Antibody Fv variants against the NSUN6 PUA domain

The target is the PUA domain of human tRNA (cytosine(72)-C(5))-methyltransferase NSUN6: QCEAIVGAQCGNAVLRGAHVYAPGIVSASQFMKAGDVISVYSDIKGKCKKGAKEFDGTKVFLGNGISELSRKEIFSGLPELKGMGIRMTEPVY

Starting Fv, with heavy (HC) and light (LC) chains each numbered sequentially: VH: QVQLVESGGGVVRPGRSLRLSCAASGFTLSNYNINWVRQAPGKGLEWVAYIMHGGSDTYYRDSVKGRFTISRDDSKNTLYLQMNSLRTEDTAVYYCARDLGFDSPDDDYGNDDMVWGLGTTVTVSS VL: DIVMTQSPLSLSVTPGEPASISCRSSQSLEYSPGIILVDWYLQKPGHSPQLLIYLVFVRASGVPDRFSGSGSGTEYTLKISRVEAEDVGVYYCMQFRKYSRTFGQGTKLEIK

Predicted complex (target, then binder):
């Protein structure tokens, strides 16, 4: 299953029940497509590099979600990309 | 700037209804999770209800479940709390509060601060 | 519901002296190792509450570094290393481990 890594501050919001917005996504699996069920993690130590295709460092599982965007769309370089990136389907509660 | 303004409080008799409004400015309300929190005179804070983005995921404290309904009108950037079958123990100042979240465009998805309204007073008495 | 119990409920402090407020939960609030779903809020007299510390340890934006949080298991502590006049008000811990969020009773901090 594809994975996405979010920053610690985005992870804090998700722990409170928020969805993931595109700017909060630090890394995503190489072949992640819109509509994929994905595992969402927070990079609590800030070691994941933006745009990485994988991360095996310290991370906290936040739940599963459905990606609204592909990896390509998220890391396209477009500065206006702000909308929902991942709809969490299994909230922390 | 970023602001929440509650309105709709007043004095009512037990068993009546009120609808509170929470108008947001300076941000898009639907991008955030929003709480209603109340405070009885001279008492502490008490969580009442929570709405997640999309308006379909709502949560309530047990003592108000079935009586209170939270809803959102995105075209008016406004949140509502419909309070039915009011009881004297519902007397309080009611705050709406935006959770920590993100509407920021920066690389690490900046952490937007919590925002609280100034509150609106509900008094339920005979 | 998860019960949050604060102590003390009232605290008088000389300016410049430290203060410590504890909060105990009726069950573990740990989501994962090192991630504990507890916030601290301050309500200054006549004002709405404001977030001070989130996830037990992390200062909210603009909060001075004389405020710190610690805790584990079911016990959490807010410390002020040197109390100032602007710190007066009521402090609340709050858990969000469950959807039914609950606050402690509050601790009123006053200046001697």
């Amino acid at each position: 299953q594809c994975e996405a890594i979010v920053g610690a501050q985005c992870g804090n919001a998700v722990l409170r029940g928020a969805h993931v917005y595109a700017p909060g996504i630090v890394s995503a699996s190489q072949f992640m497509k819109a509509g994929d069920v994905i595992s969402v993690y927070s990079d609590i130590k800030g070691k994941c590099k933006k745009g990485a295709k994988e991360f095996d460092g310290t991370k906290v599982f936040l739940g599963n979600g459905i990606s609204e965007l592909s990896r390509k769309e998220i890391f396209s370089g477009l500065p206006e990309l702000k909308g929902m990136g991942i709809r969490m389907t299994e909230p922390v509660y | 700037q970023v602001q929440l303004v509650e309105s709709g409080g007043g004095v009512v008799r037990p068993g009546r209804s009120l609808r509170l409004s929470c108008a947001a400015s300076g941000f898009t309300l639907s991008n955030y999770n929003i709480n209603w929190v109340r405070q009885a005179p001279g008492k502490g804070l008490e969580w009442v209800a929570y709405i997640m983005h999309g308006g379909s995921d709502t949560y309530y404290r047990d003592s108000v479940k079935g009586r209170f309904t939270i809803s959102r009108d995105d075209s008016k950037n406004t949140l509502y709390l419909q309070m039915n079958s009011l009881r004297t123990e519902d007397t309080a100042v009611y705050y709406c509060a935006r959770d920590l979240g993100f509407d920021s465009p920066d690389d690490d998805y900046g952490n937007d601060d919590m925002v609280w309204g100034l509150g609106t007073t509900v008094t339920v008495s005979s | 519901d998860i019960v949050m119990t604060q102590s003390p409920l009232s605290l008088s402090v000389t300016p410049g002296e430290p203060a410590s407020i504890s909060c105990r939960s009726s069950q573990s609030l740990e989501y994962s190792p090192g991630i504990i779903l507890v916030d601290w809020y301050l309500q200054k007299p006549g004002h709405s509450p404001q977030l001070l510390i989130y996830l037990v340890f992390v200062r909210a934006s603009g909060v001075p570094d004389r405020f710190s949080g610690s805790g584990s298991g079911t016990e959490y502590t807010l410390k002020i290393s040197r109390v100032e006049a602007e710190d007066v008000g009521v402090y609340y811990c709050m858990q969000f481990r469950k959807y039914s969020r609950t606050f402690g009773q509050g601790t009123k901090l006053e200046i001697k």

All complexes here are computed models, so the binding outcomes are predictions, not measurements.

1. HC F102L with LC Y31D/F96I makes predicted binding far weaker than that of the starting design, which remains the incumbent. In the starting complex, HC F102 rests on target Y21, LC F96 on target R16, and LC Y31 on the hydrophobic patch of target L15, V60 and V92. Removing all these rings plausibly costs too much packing, but the mutant has no reliable docking to confirm it.

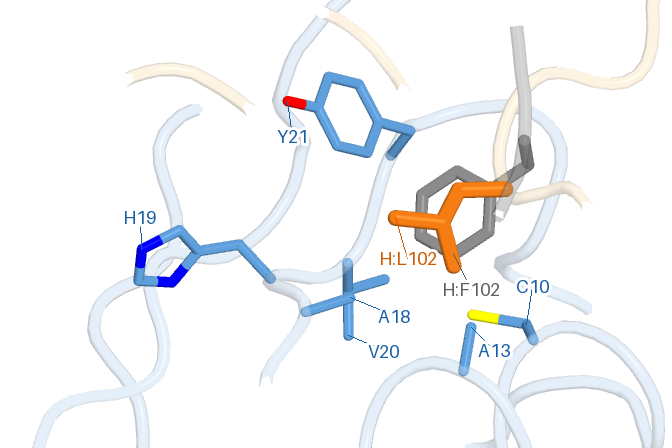
HC F102L, with the old side chain in gray, the new one in orange, and target residues including H19, V20 and Y21 in blue. Each close-up shows one of several predicted models, with close polar atoms joined by dashes; only those that persist from model to model count as bonds in the text.

2. With HC G110L/N111L and LC I35F, predicted binding is much weaker. In the incumbent, HC G110 grazes target Q9, HC N111 has no lasting contact, and LC I35 sits against target V60. Each replacement adds hydrophobic bulk, which might crowd the interface or reshape a loop. The model cannot place this mutant with confidence, so that remains a guess.

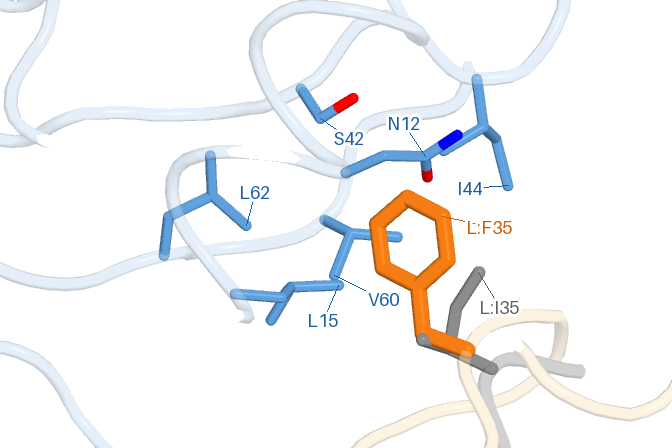
LC I35F with target L15, I44, V60 and L62.

3. HC F102G/Y109P plus LC R101F gives far weaker predicted binding. The HC replacements remove the rings that CDR-H3 lays on target Y21, and phenylalanine cannot make the hydrogen bond from LC R101 to target Y93. Glycine and proline may also alter the loop's shape. No dependable complex emerges to show which loss matters most.

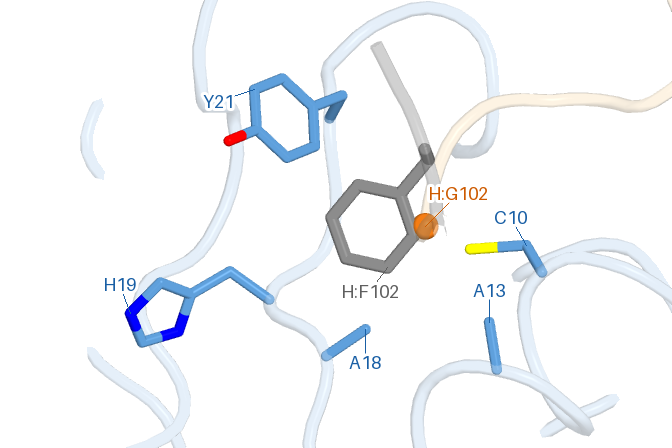
HC F102G near target C10, H19 and Y21, with the old binder overlaid on the new pose.

4. HC F102T/Y109I makes predicted binding far stronger, and this mutant becomes the incumbent. Where HC F102 lay on target Y21, threonine nestles against target C10, H19 and V20 and hydrogen bonds to the backbone of target H19 and Y21, while its own backbone pairs with that of target G24. HC I109 touches target Q9, leaving the tyrosine's site on target C10, Y21 and G24. The Fv shifts, and LC Y31 loses target V60, F61 and V92. A small hydroxyl side chain seems well suited to this accessible backbone, although neither replacement is tested alone.

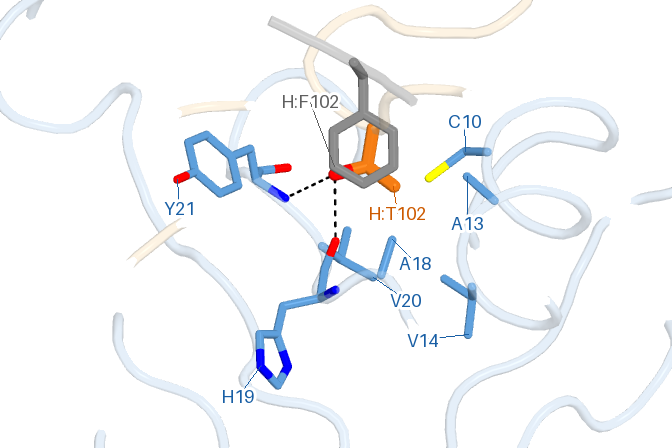
HC F102T among target C10, H19, V20 and Y21.

5. For HC N31T/I109P with LC R101K, predicted binding is far weaker. HC T31 still meets target Y21, but HC P109 loses target Q9, and LC K101 lacks the arginine's hydrogen bond to the target R16 backbone. HC L100 also comes away from target N12, A13 and R16. Proline may distort CDR-H3, and new packing elsewhere apparently does not compensate.

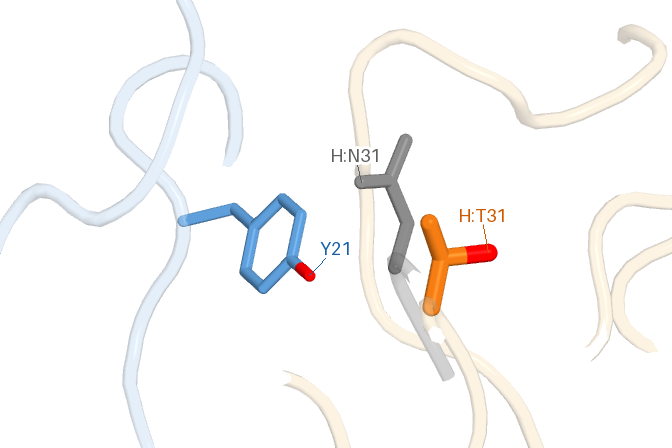
HC N31T beside target Y21.

6. HC G101V with LC F96D/K98V leaves predicted binding much weaker. In the incumbent, LC F96 lies against target L15 and R16, while HC G101 skims target C10 and A13 and LC K98 skims target Y93. Aspartate cannot supply the ring's broad surface, and valine may not fit where glycine does. Both are inferences, as the mutant's placement is uncertain.

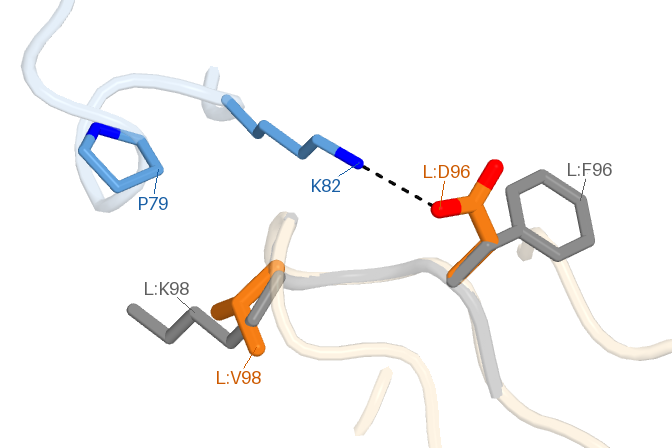
LC F96D/K98V with target P79 and K82, the old binder superimposed on the new pose.

7. Combining HC M52Q with LC Y54M/F96R yields far weaker predicted binding. The original residues all provide packing: HC M52 on target H19, LC Y54 on target N12, and LC F96 on target L15 and R16. An arginine next to target R16 could be repelled, but there is no trustworthy pose in which to check.

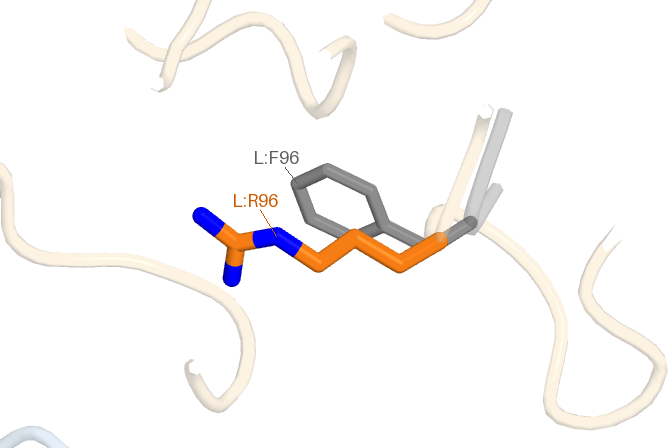
LC F96R, with the old binder laid over the new pose and no target residue near enough to draw.

8. HC H53D/L100P/P105D leaves predicted binding about the same, so the incumbent stays. HC D53 keeps the histidine's contacts with target A18, H19 and Y21 and adds a hydrogen bond to that tyrosine. HC D105 forms a salt bridge with target K50, which proline only brushed. Meanwhile HC P100 holds target R16 but gives up target N12 and A13, and HC M52 and T102 stop packing against target H19. Gains and losses may simply cancel.

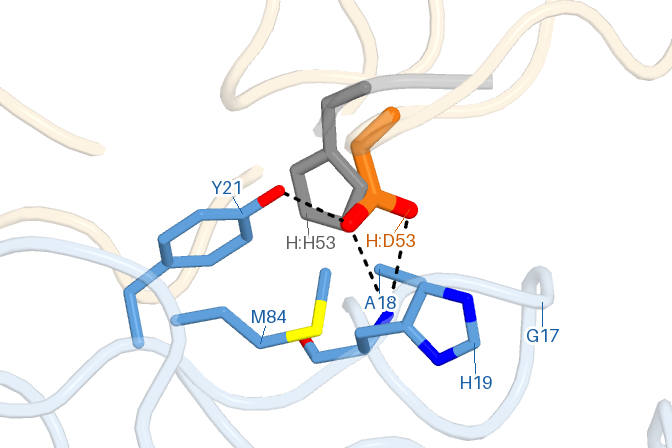
HC H53D facing target A18, H19 and Y21.

9. HC G101V/S104Y with LC L37F results in much weaker predicted binding. These positions make only glancing contact in the incumbent: HC G101 with target C10 and A13, HC S104 with target P23 and G24, and LC L37 with target L15. Light contact need not mean spare room, and the larger side chains may not fit. The model finds no convincing arrangement.

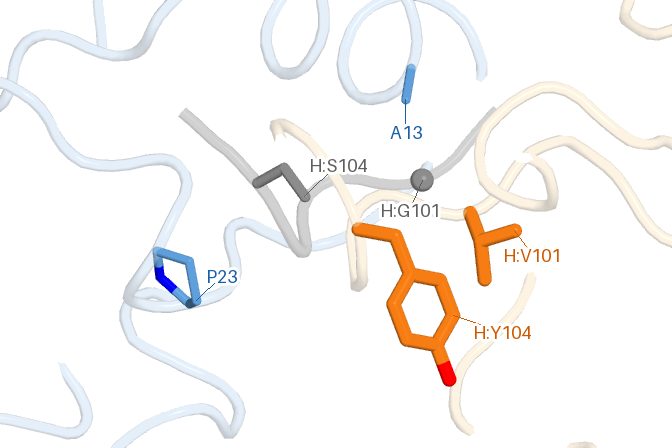
HC G101V/S104Y with target A13 and P23.

10. With HC N31T/T102G/D106S, predicted binding is weaker. HC G102 loses the threonine's packing and its hydrogen bonds to the target backbone, merely grazing target A13 and Y21. HC T31 adds a backbone hydrogen bond to target Y21, and HC S106 meets target G7. The lost threonine contacts may contribute, but so may HC L100 leaving target N12 and A13.

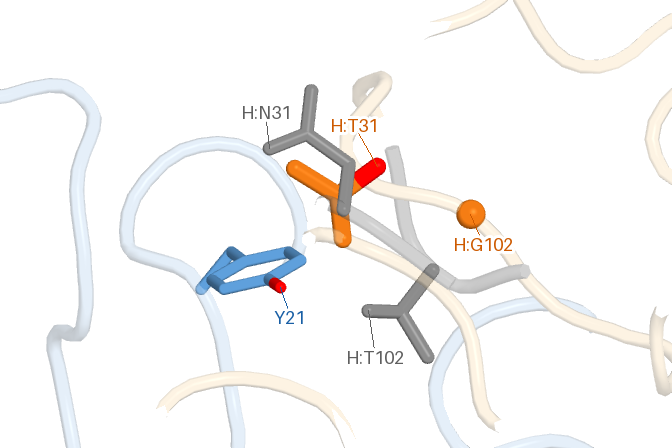
HC N31T/T102G around target Y21, with the old binder overlaid on the new pose.

11. HC G101F/D113H plus LC L37N makes predicted binding far weaker. A large ring replaces the glycine beside target C10 and A13, an acid near target Q9 is lost, and a polar amide replaces the leucine next to target L15. No credible complex results. Crowding at HC 101 would fit mutants 6 and 9 too, though each carries other replacements.

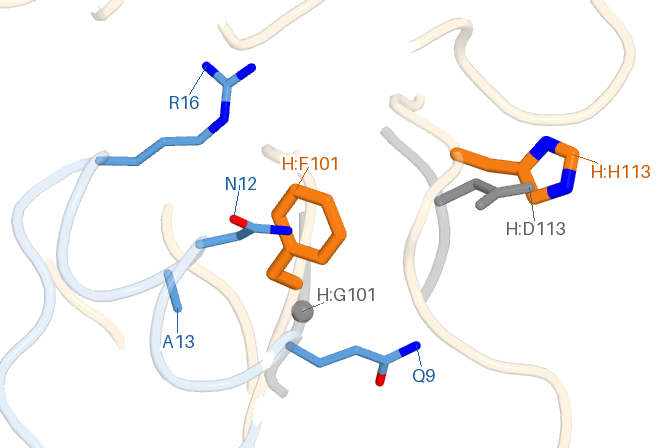
HC G101F/D113H with target Q9, N12, A13 and R16, the old binder superimposed on the new pose.

12. HC D99E with LC L37Y has far weaker predicted binding than the incumbent. HC D99 forms a salt bridge with target R16, and LC L37 lightly touches target L15. Glutamate keeps the charge with a longer reach, whereas tyrosine adds considerable bulk. The mutant cannot be docked reliably, so contacts do not tell the two effects apart.

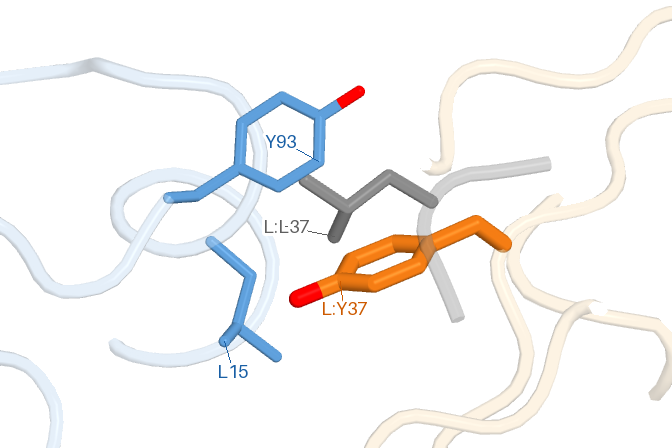
LC L37Y with target L15 and Y93.

13. HC M52R/H53D/P105D gives stronger predicted binding and takes over as the incumbent. HC R52 trades methionine's packing on target H19 for hydrogen bonds to the backbone of target G17 and M88, a natural role for a long side chain rich in donors. HC D53 again adds a hydrogen bond to target Y21, while HC D105 has no stable partner. LC Y31 regains target V60 and F61. Comparison with mutant 8 suggests that the arginine helps, but the two also differ at HC 100.

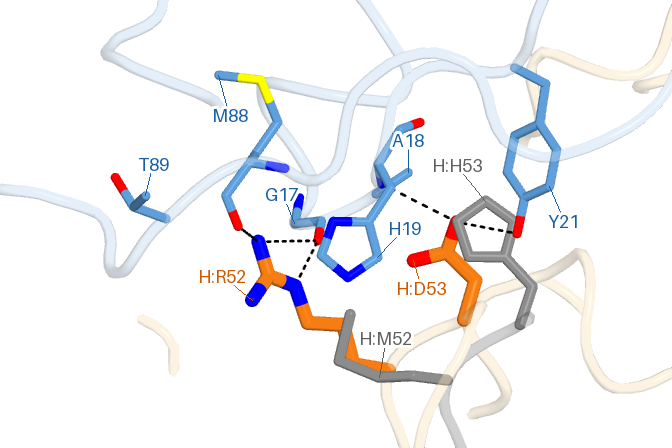
HC M52R/H53D with target G17, H19, Y21 and M88.

14. Under HC D53V/L100A/D105Y, predicted binding becomes much weaker. HC V53 keeps target A18 but loses the aspartate's packing on target H19 and Y21 and its hydrogen bond to the latter. HC A100 offers target R16 a backbone hydrogen bond in place of leucine's packing, and the HC D99 salt bridge to that arginine disappears. HC Y105 finds target P23 and G24, apparently too little to offset these losses.

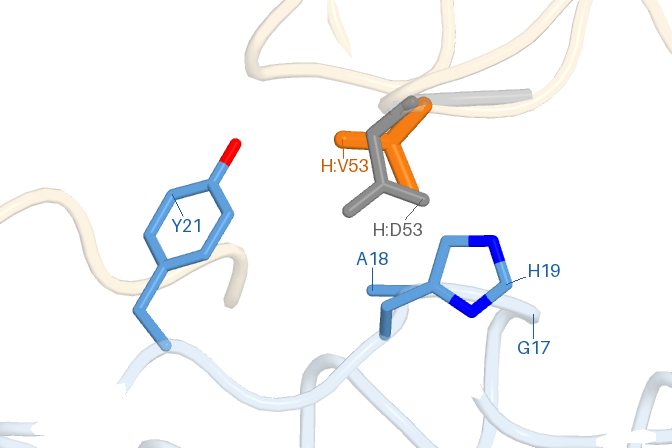
HC D53V next to target G17, A18, H19 and Y21.

15. HC D53Q/G54M with LC M94W produces weaker predicted binding. HC Q53 retains most of the aspartate's contacts, but not the hydrogen bond to target Y21. HC M54 lies against target Y21 and M84, whereas the glycine backbone bonded to target R87, and LC W94 hardly reaches target R16. The added packing may be worth less than the polar contacts it displaces.

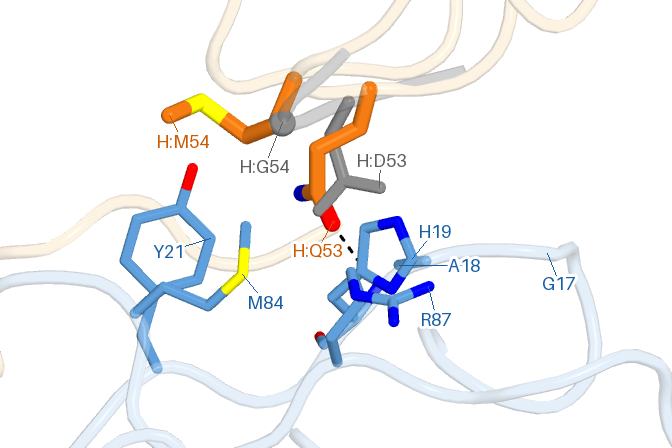
HC D53Q/G54M with target H19, Y21, M84 and R87.

16. After HC D99E/D107E and LC K98Q, predicted binding is essentially unchanged, and the incumbent is kept. HC E99 preserves both the packing and the salt bridge with target R16. HC 107 has no lasting contact either way, and LC 98 still only brushes target Y93. Since glutamate is tolerated here, LC L37Y looks the likelier cause in mutant 12, although the backgrounds differ.

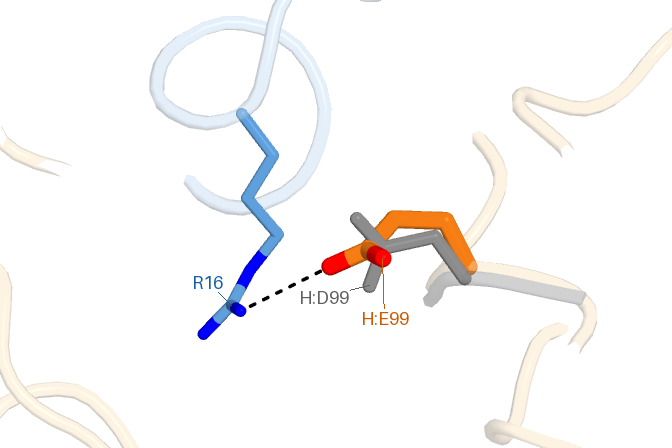
HC D99E beside target R16.

17. HC S30R/L100P/D112N brings stronger predicted binding, making it the new incumbent. HC P100 adds target A13 to the contact that leucine had with target R16. HC R30 stays marginal at target Y21, as does HC N112 at target Q9 and C10. HC T102 recovers packing on target V20 and hydrogen bonds to the target H19 and Y21 backbone, though HC D99 loses its salt bridge. A better seated CDR-H3 is a plausible reading, but proline cannot take sole credit, and mutant 8 carries it with no net gain.

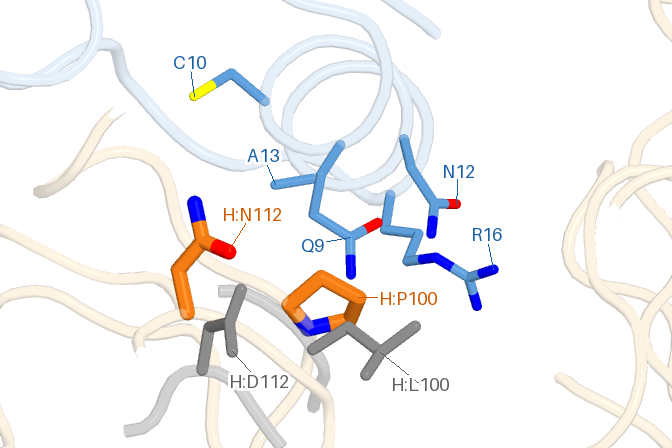
HC L100P/D112N with target Q9, C10, A13 and R16.

18. HC T102G/D106S/D113M holds predicted binding roughly level, and the incumbent remains. HC G102 has only a backbone hydrogen bond with target Y21 in place of the threonine's network. HC S106 loses the aspartate's hold on target G7, A8 and Q9, and HC M113 loses a hydrogen bond to target Q9. HC R52 gains target H19 and HC N112 bonds to the target Q9 backbone, yet the contacts do not really explain why so much loss is tolerated.

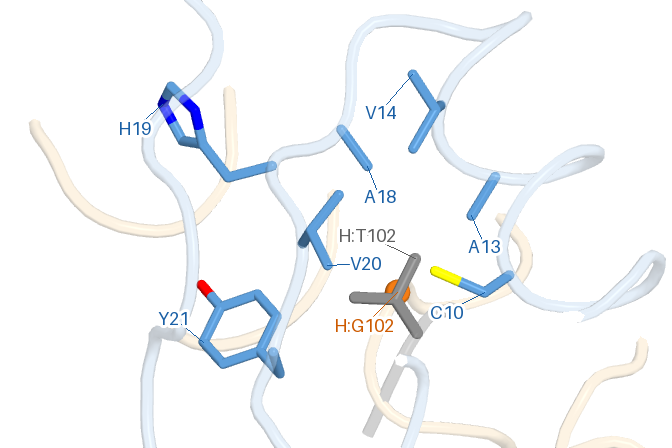
HC T102G among target C10, H19, V20 and Y21.

19. For HC N31F/T102Y with LC Y99I, predicted binding is probably weaker, so the incumbent stands. HC Y102 spreads over target Q9, C10, P23 and G24 without the threonine's hydrogen bonds. HC F31 stays on target Y21, and LC I99 keeps target Y93 while adding target E90. HC P100 leaves target A13, and HC D105 loses the salt bridge it makes with target K50 in the incumbent, perhaps because the ring at HC 102 displaces the loop.

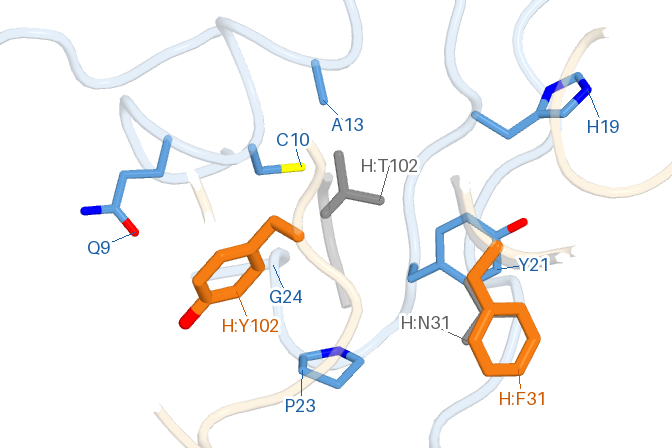
HC N31F/T102Y with target Q9, C10, Y21, P23 and G24.

The best design overall is mutant 17, with far stronger predicted binding than the start and a confidently modelled interface. It accumulates the replacements of mutants 4, 13 and 17, namely HC S30R/M52R/H53D/L100P/F102T/P105D/Y109I/D112N, and its LC is unchanged.

Final sequence: VH: QVQLVESGGGVVRPGRSLRLSCAASGFTLRNYNINWVRQAPGKGLEWVAYIRDGGSDTYYRDSVKGRFTISRDDSKNTLYLQMNSLRTEDTAVYYCARDPGTDSDDDDIGNNDMVWGLGTTVTVSS VL: DIVMTQSPLSLSVTPGEPASISCRSSQSLEYSPGIILVDWYLQKPGHSPQLLIYLVFVRASGVPDRFSGSGSGTEYTLKISRVEAEDVGVYYCMQFRKYSRTFGQGTKLEIK

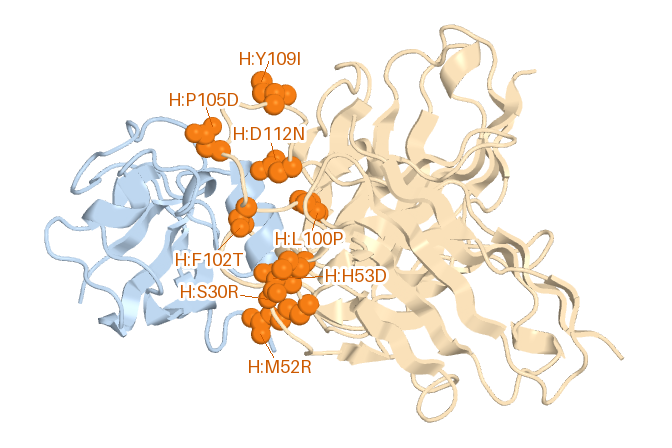
The whole final complex, with the target in pale blue, the binder in pale orange, and side chains that differ from the start as orange spheres.

The predictions favor a binder that hydrogen bonds to the target backbone between R16 and G24. That means a long donor such as arginine at HC 52, aspartate at HC 53, where it also bonds to target Y21, and a small residue at HC 102. Threonine makes the richest contacts there, although glycine is tolerated in one background. Compact nonpolar proline at HC 100 suits target A13 and R16, and either acid serves at HC 99. The acids at HC 105, 106 and 113 reach target K50 and G7 to Q9, but the latter two appear dispensable.

On the LC, the models favor keeping what is there: aromatic LC Y31 and F96 and aliphatic LC I35 and L37 around target L15, V60 and V92, acidic LC D39 against target R16, and LC R101 on that residue's backbone. Things to avoid are bulk at HC 101, aromatic or polar replacements at LC 37, loss of the LC F96 ring, and proline at HC 109. All accompany far weaker predicted binding, though always alongside other replacements.